The target is a bacterial phage tail assembly protein, possibly a single domain of it.

Target sequence: MKLQIVKKESVVWPVTVNVPADGGGTEQHKFFARFKRLSEEEFDSVSKGGQNLLLKKVVMEVGDTEKDMEVVSAADHKELLADTNYRVGLYNAYLRMDAGVEEKN

The binder is an antibody Fv, starting from: VH: EVQLQQSGAELARPGASVKLSCKASGYTSTANSVQWVKQRPGQGLEWIGAIFRIFQTRRYIQNFKGKATLTADKSSSTAYMQLSSLASEDSAVYYCARYYARGDSVGLAYWGQGTSVTVSS VL: DIVMTQSPASLSMAIGEKVTIRCITSTDIDEYVNWYQQKPGEPPKLLISEVGIKQPGVPSRFSSSGYGTDFVFTIENMLSEDVADYYCLQHSFYPYTFGGGTKLEIK

Folding the sequences together gives this model.
């Protein structure tokens, strides 16, 4: 058997966003994002520019299912990442994907 | 490849409402954002608004807030624009367009044939 | 909203001459400009996307340049088939905004 190391350029990954709700609770907004995979060198370089720079580079598509995705345009990025809850939710999802941490339930 | 088919011409009275449709067909584009553009006779292009279906967000340029209402039906690959409280200045051709990103080509690449709306008393 | 100031509003050119159309934006839009051609009775046709990327079938005589706030569209050797209205569009921020248009005619 010949060993082949194949790195996928992108991965569709689940995202959970916690949105504040009346009474001090949160509401969960769940969806899928197609994330561009970065090498360790690329990730380190881009992450020094902060969450917005990283997410602008890696969030390619979003969808309500894994198979029904919409392109995130430049204008969409600006609006989506201006929302703190969505920015943090997407960032945490990317980190879990990059570390290989699976979500249960 | 991607085709946008718009509904037929509309003749309406002042104060009425009309609902225009834009149906997508062809390769894999049922969920992409649809945007709307107005062009009055002999005038330039005026962007109206867009819908991002997955987050249920709608954007309108200021002049069309309260005038236009955008909706989309994923199951039929059809987007709709309702124009309310019609007046003579609403007489125009209305286009739908598809935002597209493939390789280095990014923007409003696919356009419908246009729907003429005429408002007369 | 971002204002796209397109000039000139109309232009009469002889065949073989160079056509130049400019769009100046009220704020920095990076590279996110599109250029459209529209002939009577037809929808707009995307000719060039950002960074001068021509769409399939667009002749080599068409080009564009610019970044930030100053954008230029050029036809090097005008032909009679180039008679049309031309528009720039910014798509960097919502709401999207078109330039006022340029009517190109044969002198």
């Amino acid at each position: 058997m010949k060993l082949q190391i194949v790195k996928k350029e992108s991965v569709v990954w689940p995202v959970t966003v916690n949105v504040p709700a009346d009474g001090g609770g949160t509401e969960q907004h769940k969806f899928f994002a197609r994330f561009k995979r970065l090498s360790e060198e690329e990730f380190d370089s881009v992450s020094k520019g902060g969450q917005n720079l990283l997410l602008k580079k890696v969030v390619m598509e979003v969808g309500d299912t894994e198979k029904d995705m919409e392109v995130v345009s430049a204008a969409d990025h600006k609006e989506l990442l201006a929302d703190t809850n969505y920015r943090v939710g997407l960032y945490n999802a990317y980190l879990r994907m990059d570390a290989g941490v699976e979500e249960k339930n | 490849e991607v085709q946008l088919q718009q509904s037929g011409a509309e003749l309406a009275r002042p104060g009425a409402s009309v609902k225009l449709s834009c149906k997508a067909s062809g390769y894999t584009s049922t969920a992409n954002s649809v945007q709307w553009v107005k062009q009055r006779p002999g005038q330039g292009l005026e962007w109206i608004g867009a819908i991002f279906r997955i987050f249920q967000t709608r954007r309108y340029i200021q002049n069309f807030k309260g005038k236009a209402t955008l909706t989309a039906d994923k199951s039929s690959s059809t987007a709709y624009m309702q124009l309310s409280s019609l007046a003579s200045e609403d007489s125009a051709v209305y286009y739908c367009a598809r935002y597209y990103a493939r390789g280095d080509s990014v923007g409003l690449a696919y356009w419908g044939q246009g729907t003429s709306v005429t408002v007369s008393s | 909203d971002i204002v796209m100031t397109q000039s000139p509003a109309s232009l009469s050119m002889a065949i073989g001459e160079k056509v130049t159309i400019r769009c100046i934006t009220s704020t920095d839009i990076d590279e996110y400009v599109n250029w459209y051609q529209q002939k009577p009775g037809e929808p707009p046709k995307l000719l060039i996307s950002e960074v001068g990327i021509k769409q399939p079938g667009v002749p080599s005589r068409f080009s564009s340049s610019g970044y930030g706030t100053d954008f230029v569209f050029t036809i090097e050797n005008m032909l009679s088939e180039d008679v049309a209205d031309y528009y720039c569009l910014q798509h960097s921020f919502y709401p999207y905004t078109f330039g006022g248009g340029t009517k190109l005619e044969i002198k």

The site is largely acidic, running from a strand around Val62 through a loop bearing Asp64 and Glu70 into a helical stretch with Asp76, Lys78 and Glu79. Phe31, Leu80 and Tyr86 add hydrophobic surface. Binder residues are marked HC (heavy chain) or LC (light chain), and unmarked residues are the target's. Numbering is sequential along each chain.

None of these binders was made or tested, and all structures and binding effects are predictions. Each round is compared with the parent, the best design up to then.

## Round 1

HC A31L (CDR-H1), HC F55L and R59I (CDR-H2) and LC Y96E (CDR-L3) are together predicted to weaken binding sharply. In the parent, HC Phe55 rests against Phe31, Val62, Leu80 and Tyr86, and HC Arg59 forms salt bridges with Asp76 and Glu79. The variant cannot be placed reliably, so its contacts are unknown, but losing a ring and a positive charge while adding an acid plausibly suits this site poorly.

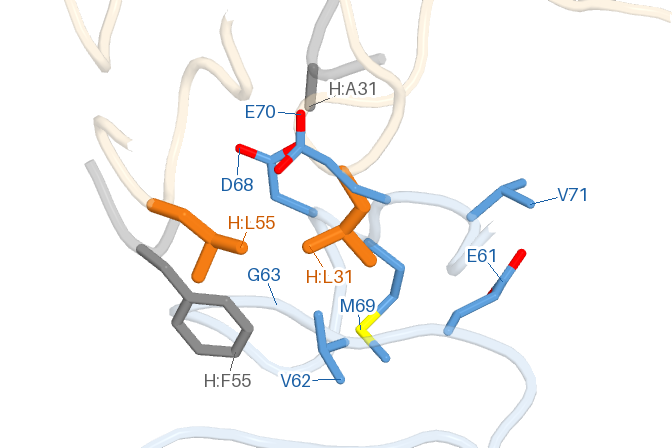
HC F55L and A31L laid onto the parent's pose near Val62 and Glu70, with old side chains gray, new ones orange and target residues blue. In every panel, a dashed line is a polar contact in that particular model; the text follows the consensus of the predictions, so the two can differ.

## Round 2

With HC Y100H (CDR-H3) and LC H91D (CDR-L3), predicted affinity is higher. HC His100 grazes Val71, where the tyrosine had no lasting contact, and LC Asp91 brushes Ala74 and Ala75 as the histidine did. These marginal contacts do not explain the gain. The variant becomes the parent.

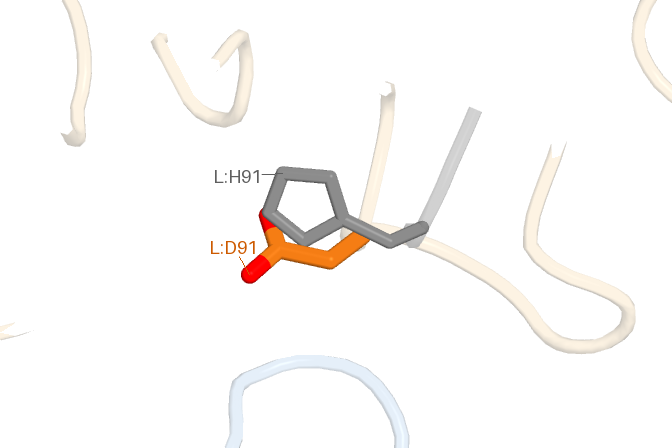
LC H91D, with no target residue close enough to be drawn.

## Round 3

HC N32R (CDR-H1), HC T57S (CDR-H2) and LC D30P (CDR-L1) come out far behind in the prediction. The two HC positions had only glancing contacts, while LC Asp30 formed a salt bridge with Lys56. Proline cannot supply that charge and may distort the loop, though without a dependable model of the complex the cause stays open.

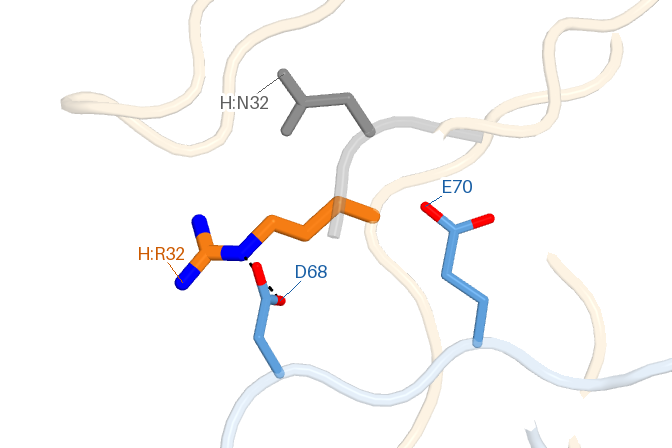
HC N32R beside Asp68 and Glu70.

## Round 4

The predicted effect of LC S92A and Y96F, both in CDR-L3, is negative. LC Ala92 lacks the serine's backbone hydrogen bond to Lys78. LC Phe96 lies against Ala75 but has no hydroxyl to bond with Ser73, and HC Ala31 loses contact with Glu70. The missing hydrogen bonds are a likely cost.

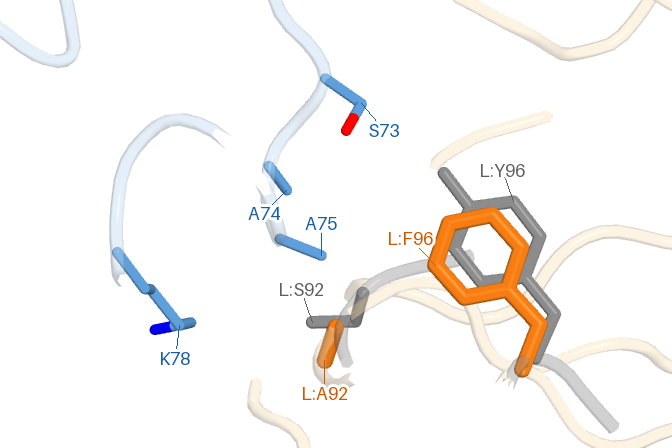
LC S92A and Y96F near Ser73, Ala75 and Lys78.

## Round 5

Predicted affinity is much lower with HC F52V (CDR-H2) plus LC S92G and Y94Q (CDR-L3). HC Phe52 covered Val62, Glu70 and Asp76, whereas valine only skims Glu79. LC Tyr94 lay along Ala75 and hydrogen-bonded to Asp76, but the glutamine meets Ala82 instead, and LC Gly92 leaves Lys78. The Fv takes a different pose, suggesting that the replaced residues helped to locate it.

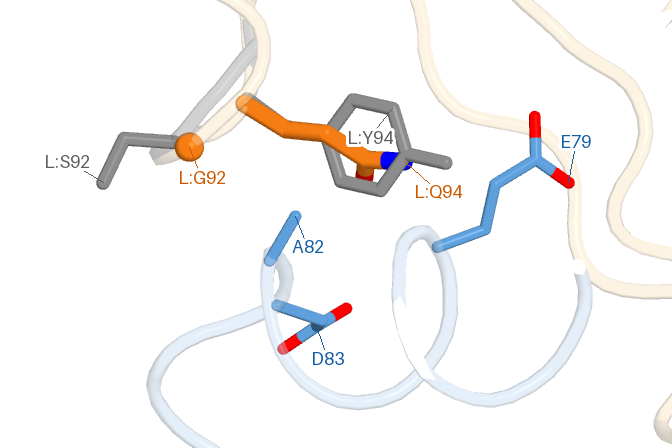
LC Y94Q and S92G near Glu79, Ala82 and Asp83, with the old binder laid onto the new pose.

## Round 6

HC S33R (CDR-H1) with HC F55V leaves predicted affinity about unchanged. HC Ser33 hydrogen-bonded to Glu70, while arginine forms salt bridges with Glu70 and Asp76 and bonds to the Val71 backbone. In a shifted pose, HC Val55 keeps Leu80 and Tyr86 but loses Val62 and Phe31, the latter now met by HC Ile54. The new charge pairing may offset the smaller hydrophobic side chain. The parent stays.

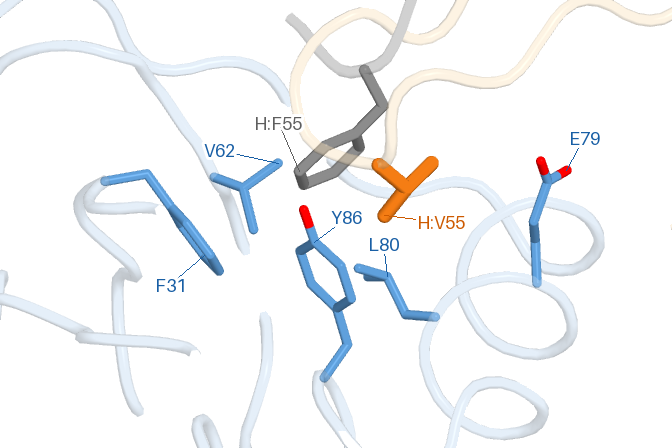
HC F55V among Phe31, Val62, Leu80 and Tyr86.

## Round 7

HC N32L (CDR-H1) with HC R98K and R102Y (CDR-H3) is predicted to boost binding. HC Leu32 is as peripheral to Glu70 as the asparagine was, and neither CDR-H3 position holds a consistent target contact before or after. The contacts offer no explanation, though an effect on loop shape is possible. All three substitutions are carried forward.

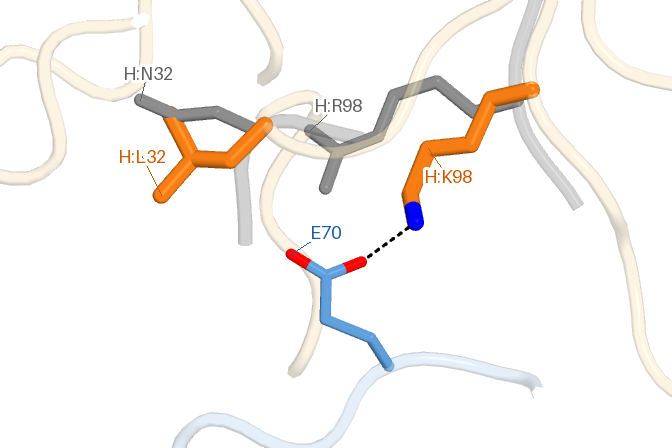
HC N32L and R98K near Glu70.

## Round 8

For HC S33I, F52D and Y99F (CDR-H3) with LC Y94F, the predicted effect is strongly negative. HC Asp52 puts a negative charge beside Asp76 where a ring used to sit, and LC Phe94 keeps Ala75 but loses Glu79 and the hydrogen bond to Asp76. The pose shifts, and HC Arg53 parts from Asp64. HC Phe99 retains the tyrosine's contacts and HC Ile33 leans on Glu70, so the changes around Asp76 are the likelier culprits.

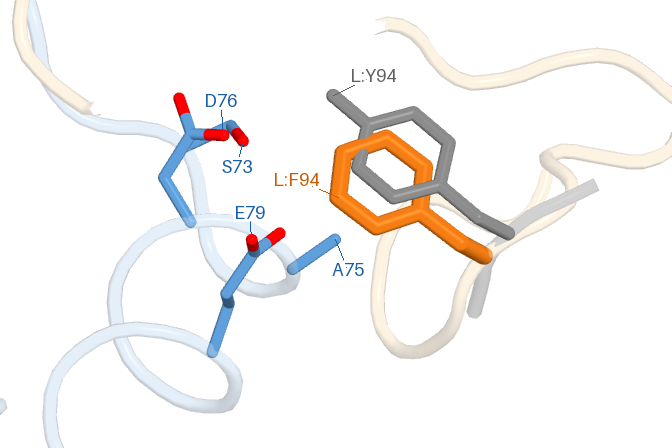
LC Y94F near Ala75, Asp76 and Glu79.

## Round 9

HC F52M and R59F come out level with the parent in the prediction. The methionine lies against Asp76, Glu79 and Leu80, giving up Val62 and Glu70, while HC Phe59 replaces the salt bridge to Glu79 with simple packing. HC Phe55 loses Phe31 and Val62. Large nonpolar side chains thus seem tolerable at both positions, at least together. Neither is kept.

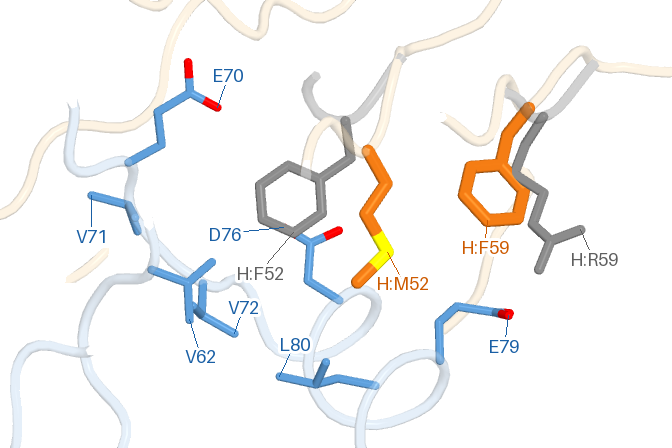
HC F52M and R59F near Asp76, Glu79 and Leu80.

## Round 10

HC T30I (CDR-H1), F52T and A101I (CDR-H3) are predicted to diminish binding. HC Ile30 stays peripheral, and HC Ile101 gains packing against Glu61 and Val71. HC Thr52, however, only grazes Glu70 and Asp76, and HC Phe55 loses Phe31, Val62 and Tyr86. A short side chain at HC 52 may leave its neighbour poorly supported.

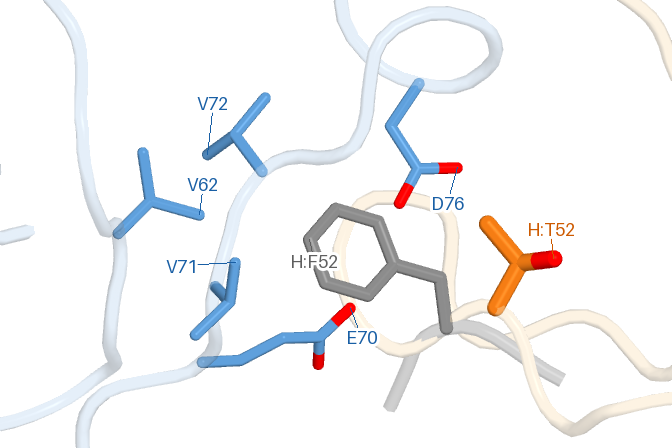
HC F52T near Val62, Glu70 and Asp76.

## Round 11

Predicted affinity is lower with HC F52Y and LC Y32R (CDR-L1). LC Arg32 sits against Ala74 as the tyrosine did. HC Tyr52 keeps Glu70 and Asp76 but loses Val62, and as the pose shifts HC Phe55 leaves Phe31 and Tyr86. The added hydroxyl may fit badly here, although the LC substitution could also contribute.

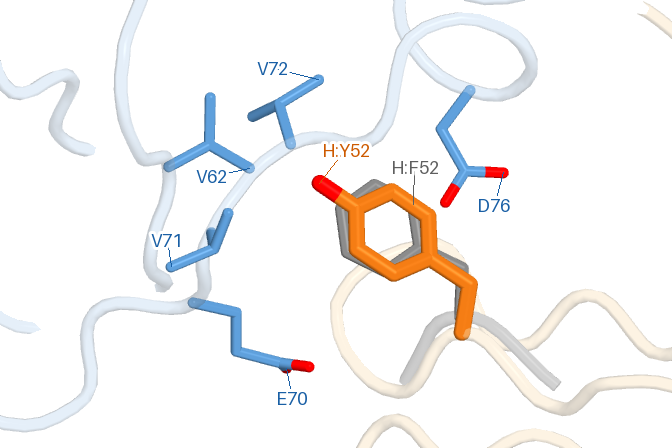
HC F52Y near Val62, Glu70 and Asp76.

## Round 12

The CDR-H2 pair HC I54L and F55I comes out behind in the prediction. HC Leu54 reaches Phe31 and keeps Val62 but gives up Gly63 and Asp64. HC Ile55 retains only Tyr86 from the patch that phenylalanine covered. The shorter, branched side chain probably fills this hydrophobic surface less well.

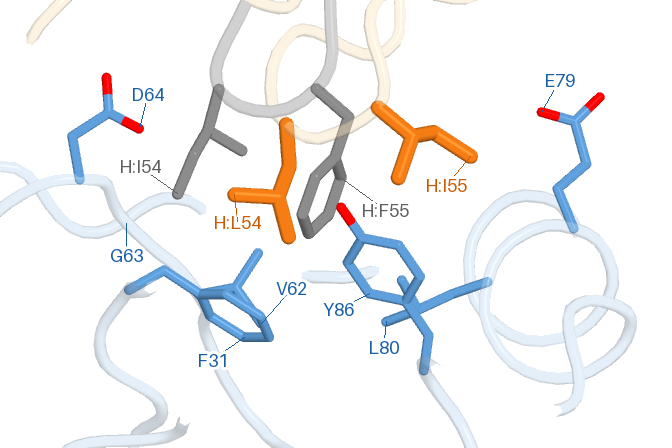
HC I54L and F55I near Phe31, Val62, Leu80 and Tyr86.

## Round 13

HC I54F with LC Y32E and F93N (CDR-L3) is predicted to weaken binding. HC Phe54 extends to His29 and Phe31, LC Glu32 gains a salt bridge with Lys56, and LC Asn93 hydrogen-bonds to Lys78 where the ring had rested. These look favorable and do not readily explain the result. One possible cost is that HC Phe55 loses Phe31, perhaps crowded by the new ring.

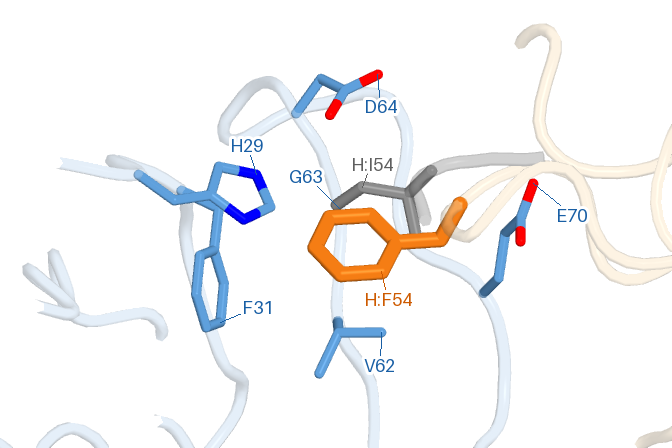
HC I54F near His29, Phe31, Val62 and Asp64.

## Round 14

HC S33P and LC Y94N give a much lower predicted affinity. The proline loses the serine's light touch on Glu70. LC Asn94 still hydrogen-bonds to Asp76 and meets Glu79, but no longer packs against Ala75 or Asp76. The pose shifts, with LC Asp91 bonding to the Ala75 backbone and HC Val106 leaving Val71. Alongside round 8, this suggests that LC 94 needs both ring and hydroxyl, though HC 33 changes in both rounds.

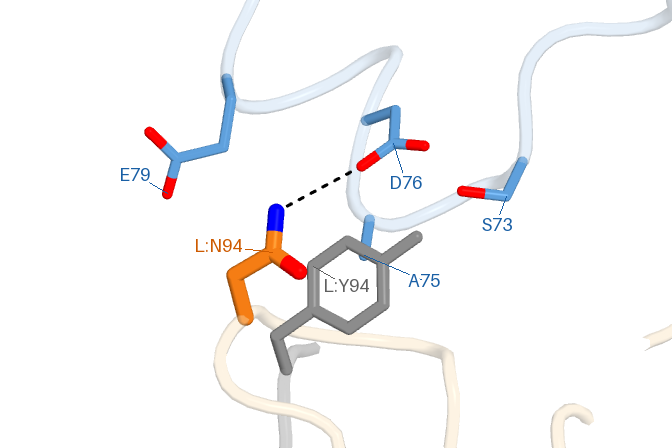
LC Y94N near Ala75, Asp76 and Glu79.

## Round 15

HC F55Y and D104N (CDR-H3) are predicted to diminish binding greatly. HC Tyr55 holds Leu80 and Tyr86 but loses Phe31 and Val62, and HC Asn104 reduces a salt bridge with Lys36 to a hydrogen bond. Either a hydroxyl on a hydrophobic patch or the lost charge pair could be responsible.

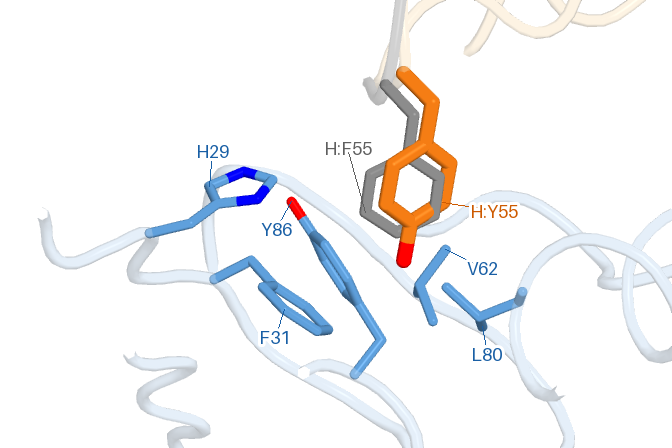
HC F55Y among Phe31, Val62, Leu80 and Tyr86.

## Round 16

HC S33D and R59N with LC Y32L and S92T fall far behind in the prediction. HC Asp33 presses an acid against Glu70, and HC Asn59 offers Glu79 a hydrogen bond in place of a salt bridge. LC Leu32 loses Ala74, and LC Thr92 touches Lys78 without the serine's hydrogen bonds. A new bond from HC Tyr102 to Glu61 apparently cannot offset these changes.

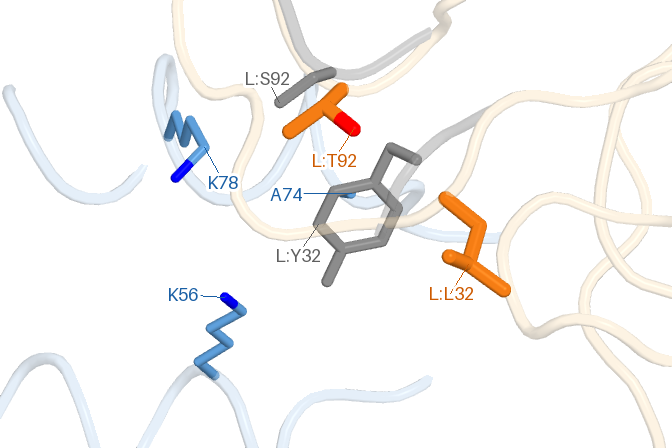
LC S92T and Y32L near Lys56, Ala74 and Lys78.

## Round 17

HC I54L and A101R with LC S92D and F93T are predicted to strengthen binding. HC Leu54 adds His29 and Phe31 to the isoleucine's contacts. Where alanine only brushed Val71, HC Arg101 lies along Met60 and forms a salt bridge with Glu61, despite nearby Arg34. LC Asp92 keeps the backbone bond to Lys78 and adds a salt bridge, while LC Thr93 hydrogen-bonds to the same lysine. HC Lys74, in the framework, loses its salt bridge with Asp68.

Better charge matching and wider packing plausibly share the credit. HC I54L also appears in round 12 with the opposite outcome, so its own effect is unresolved. This variant becomes the parent.

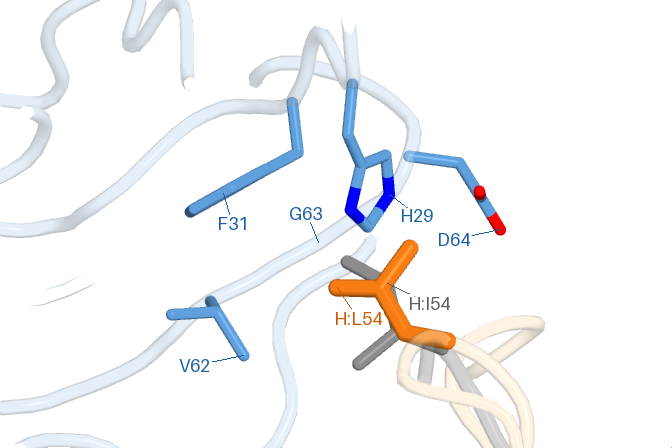
HC I54L near His29, Phe31, Val62 and Asp64.

## Round 18

HC L54E with LC Y96I has a negative predicted effect. Of the leucine's packing partners, HC Glu54 keeps only Gly63, and its charge sits close to Asp64. LC Ile96 loses both the tyrosine's hydrogen bond to Ser73 and its contact with Ala75. Both changes probably cost something, even though HC Lys74 regains Asp68.

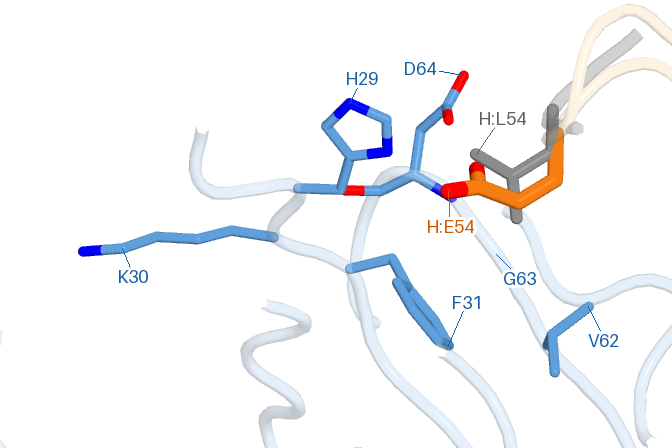
HC L54E near Phe31, Val62, Gly63 and Asp64.

## Best design and what the predictions favor

The best design comes from round 17 and combines HC N32L, I54L, R98K, Y100H, A101R and R102Y with LC H91D, S92D and F93T. Its interface is modelled with confidence, and its predicted affinity is much higher than that of the starting Fv.

Final sequence: VH: EVQLQQSGAELARPGASVKLSCKASGYTSTALSVQWVKQRPGQGLEWIGAIFRLFQTRRYIQNFKGKATLTADKSSSTAYMQLSSLASEDSAVYYCAKYHRYGDSVGLAYWGQGTSVTVSS VL: DIVMTQSPASLSMAIGEKVTIRCITSTDIDEYVNWYQQKPGEPPKLLISEVGIKQPGVPSRFSSSGYGTDFVFTIENMLSEDVADYYCLQDDTYPYTFGGGTKLEIK

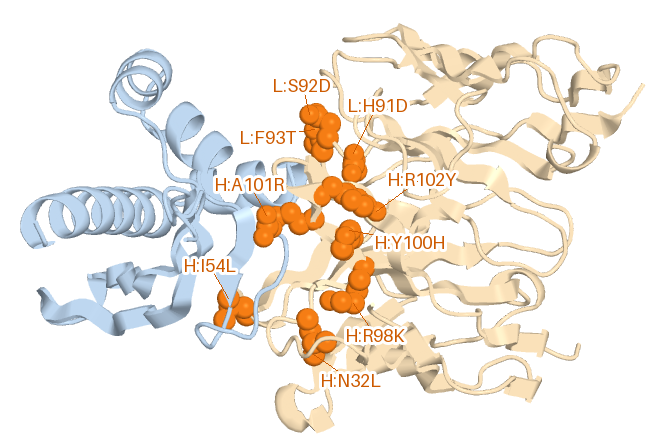
The final complex, with the target pale blue, the binder pale orange and side chains that differ from the start as orange spheres.

Since substitutions always come in groups, the preferences at single positions are inferences. The predictions favor a hydrophobic CDR-H2, with HC Phe52 over Val62, Glu70 and Asp76, an aliphatic residue at HC 54, and HC Phe55 across Phe31, Val62, Leu80 and Tyr86. Methionine at HC 52 and valine at HC 55 only break even, each with a partner substitution. On the light chain, the predictions favor tyrosine at LC 32 against Ala74, at LC 94 bonding to Asp76 and at LC 96 bonding to Ser73.

Around this core, the favored charges complement the target's. HC Arg53 and Lys74 meet Asp64, HC Arg59 meets Asp76 and Glu79, HC Lys98 meets Glu70, and HC Arg101 meets Glu61. Acids suit positions facing lysines, as with HC Asp104 at Lys36 and LC Asp92 at Lys78.

The predictions argue against acids at HC 33, 52 or 54, which face the target's own carboxylates. They also disfavor short side chains at HC 52, a hydroxyl on the HC 52 or 55 ring, and replacing the tyrosines at LC 32, 94 or 96.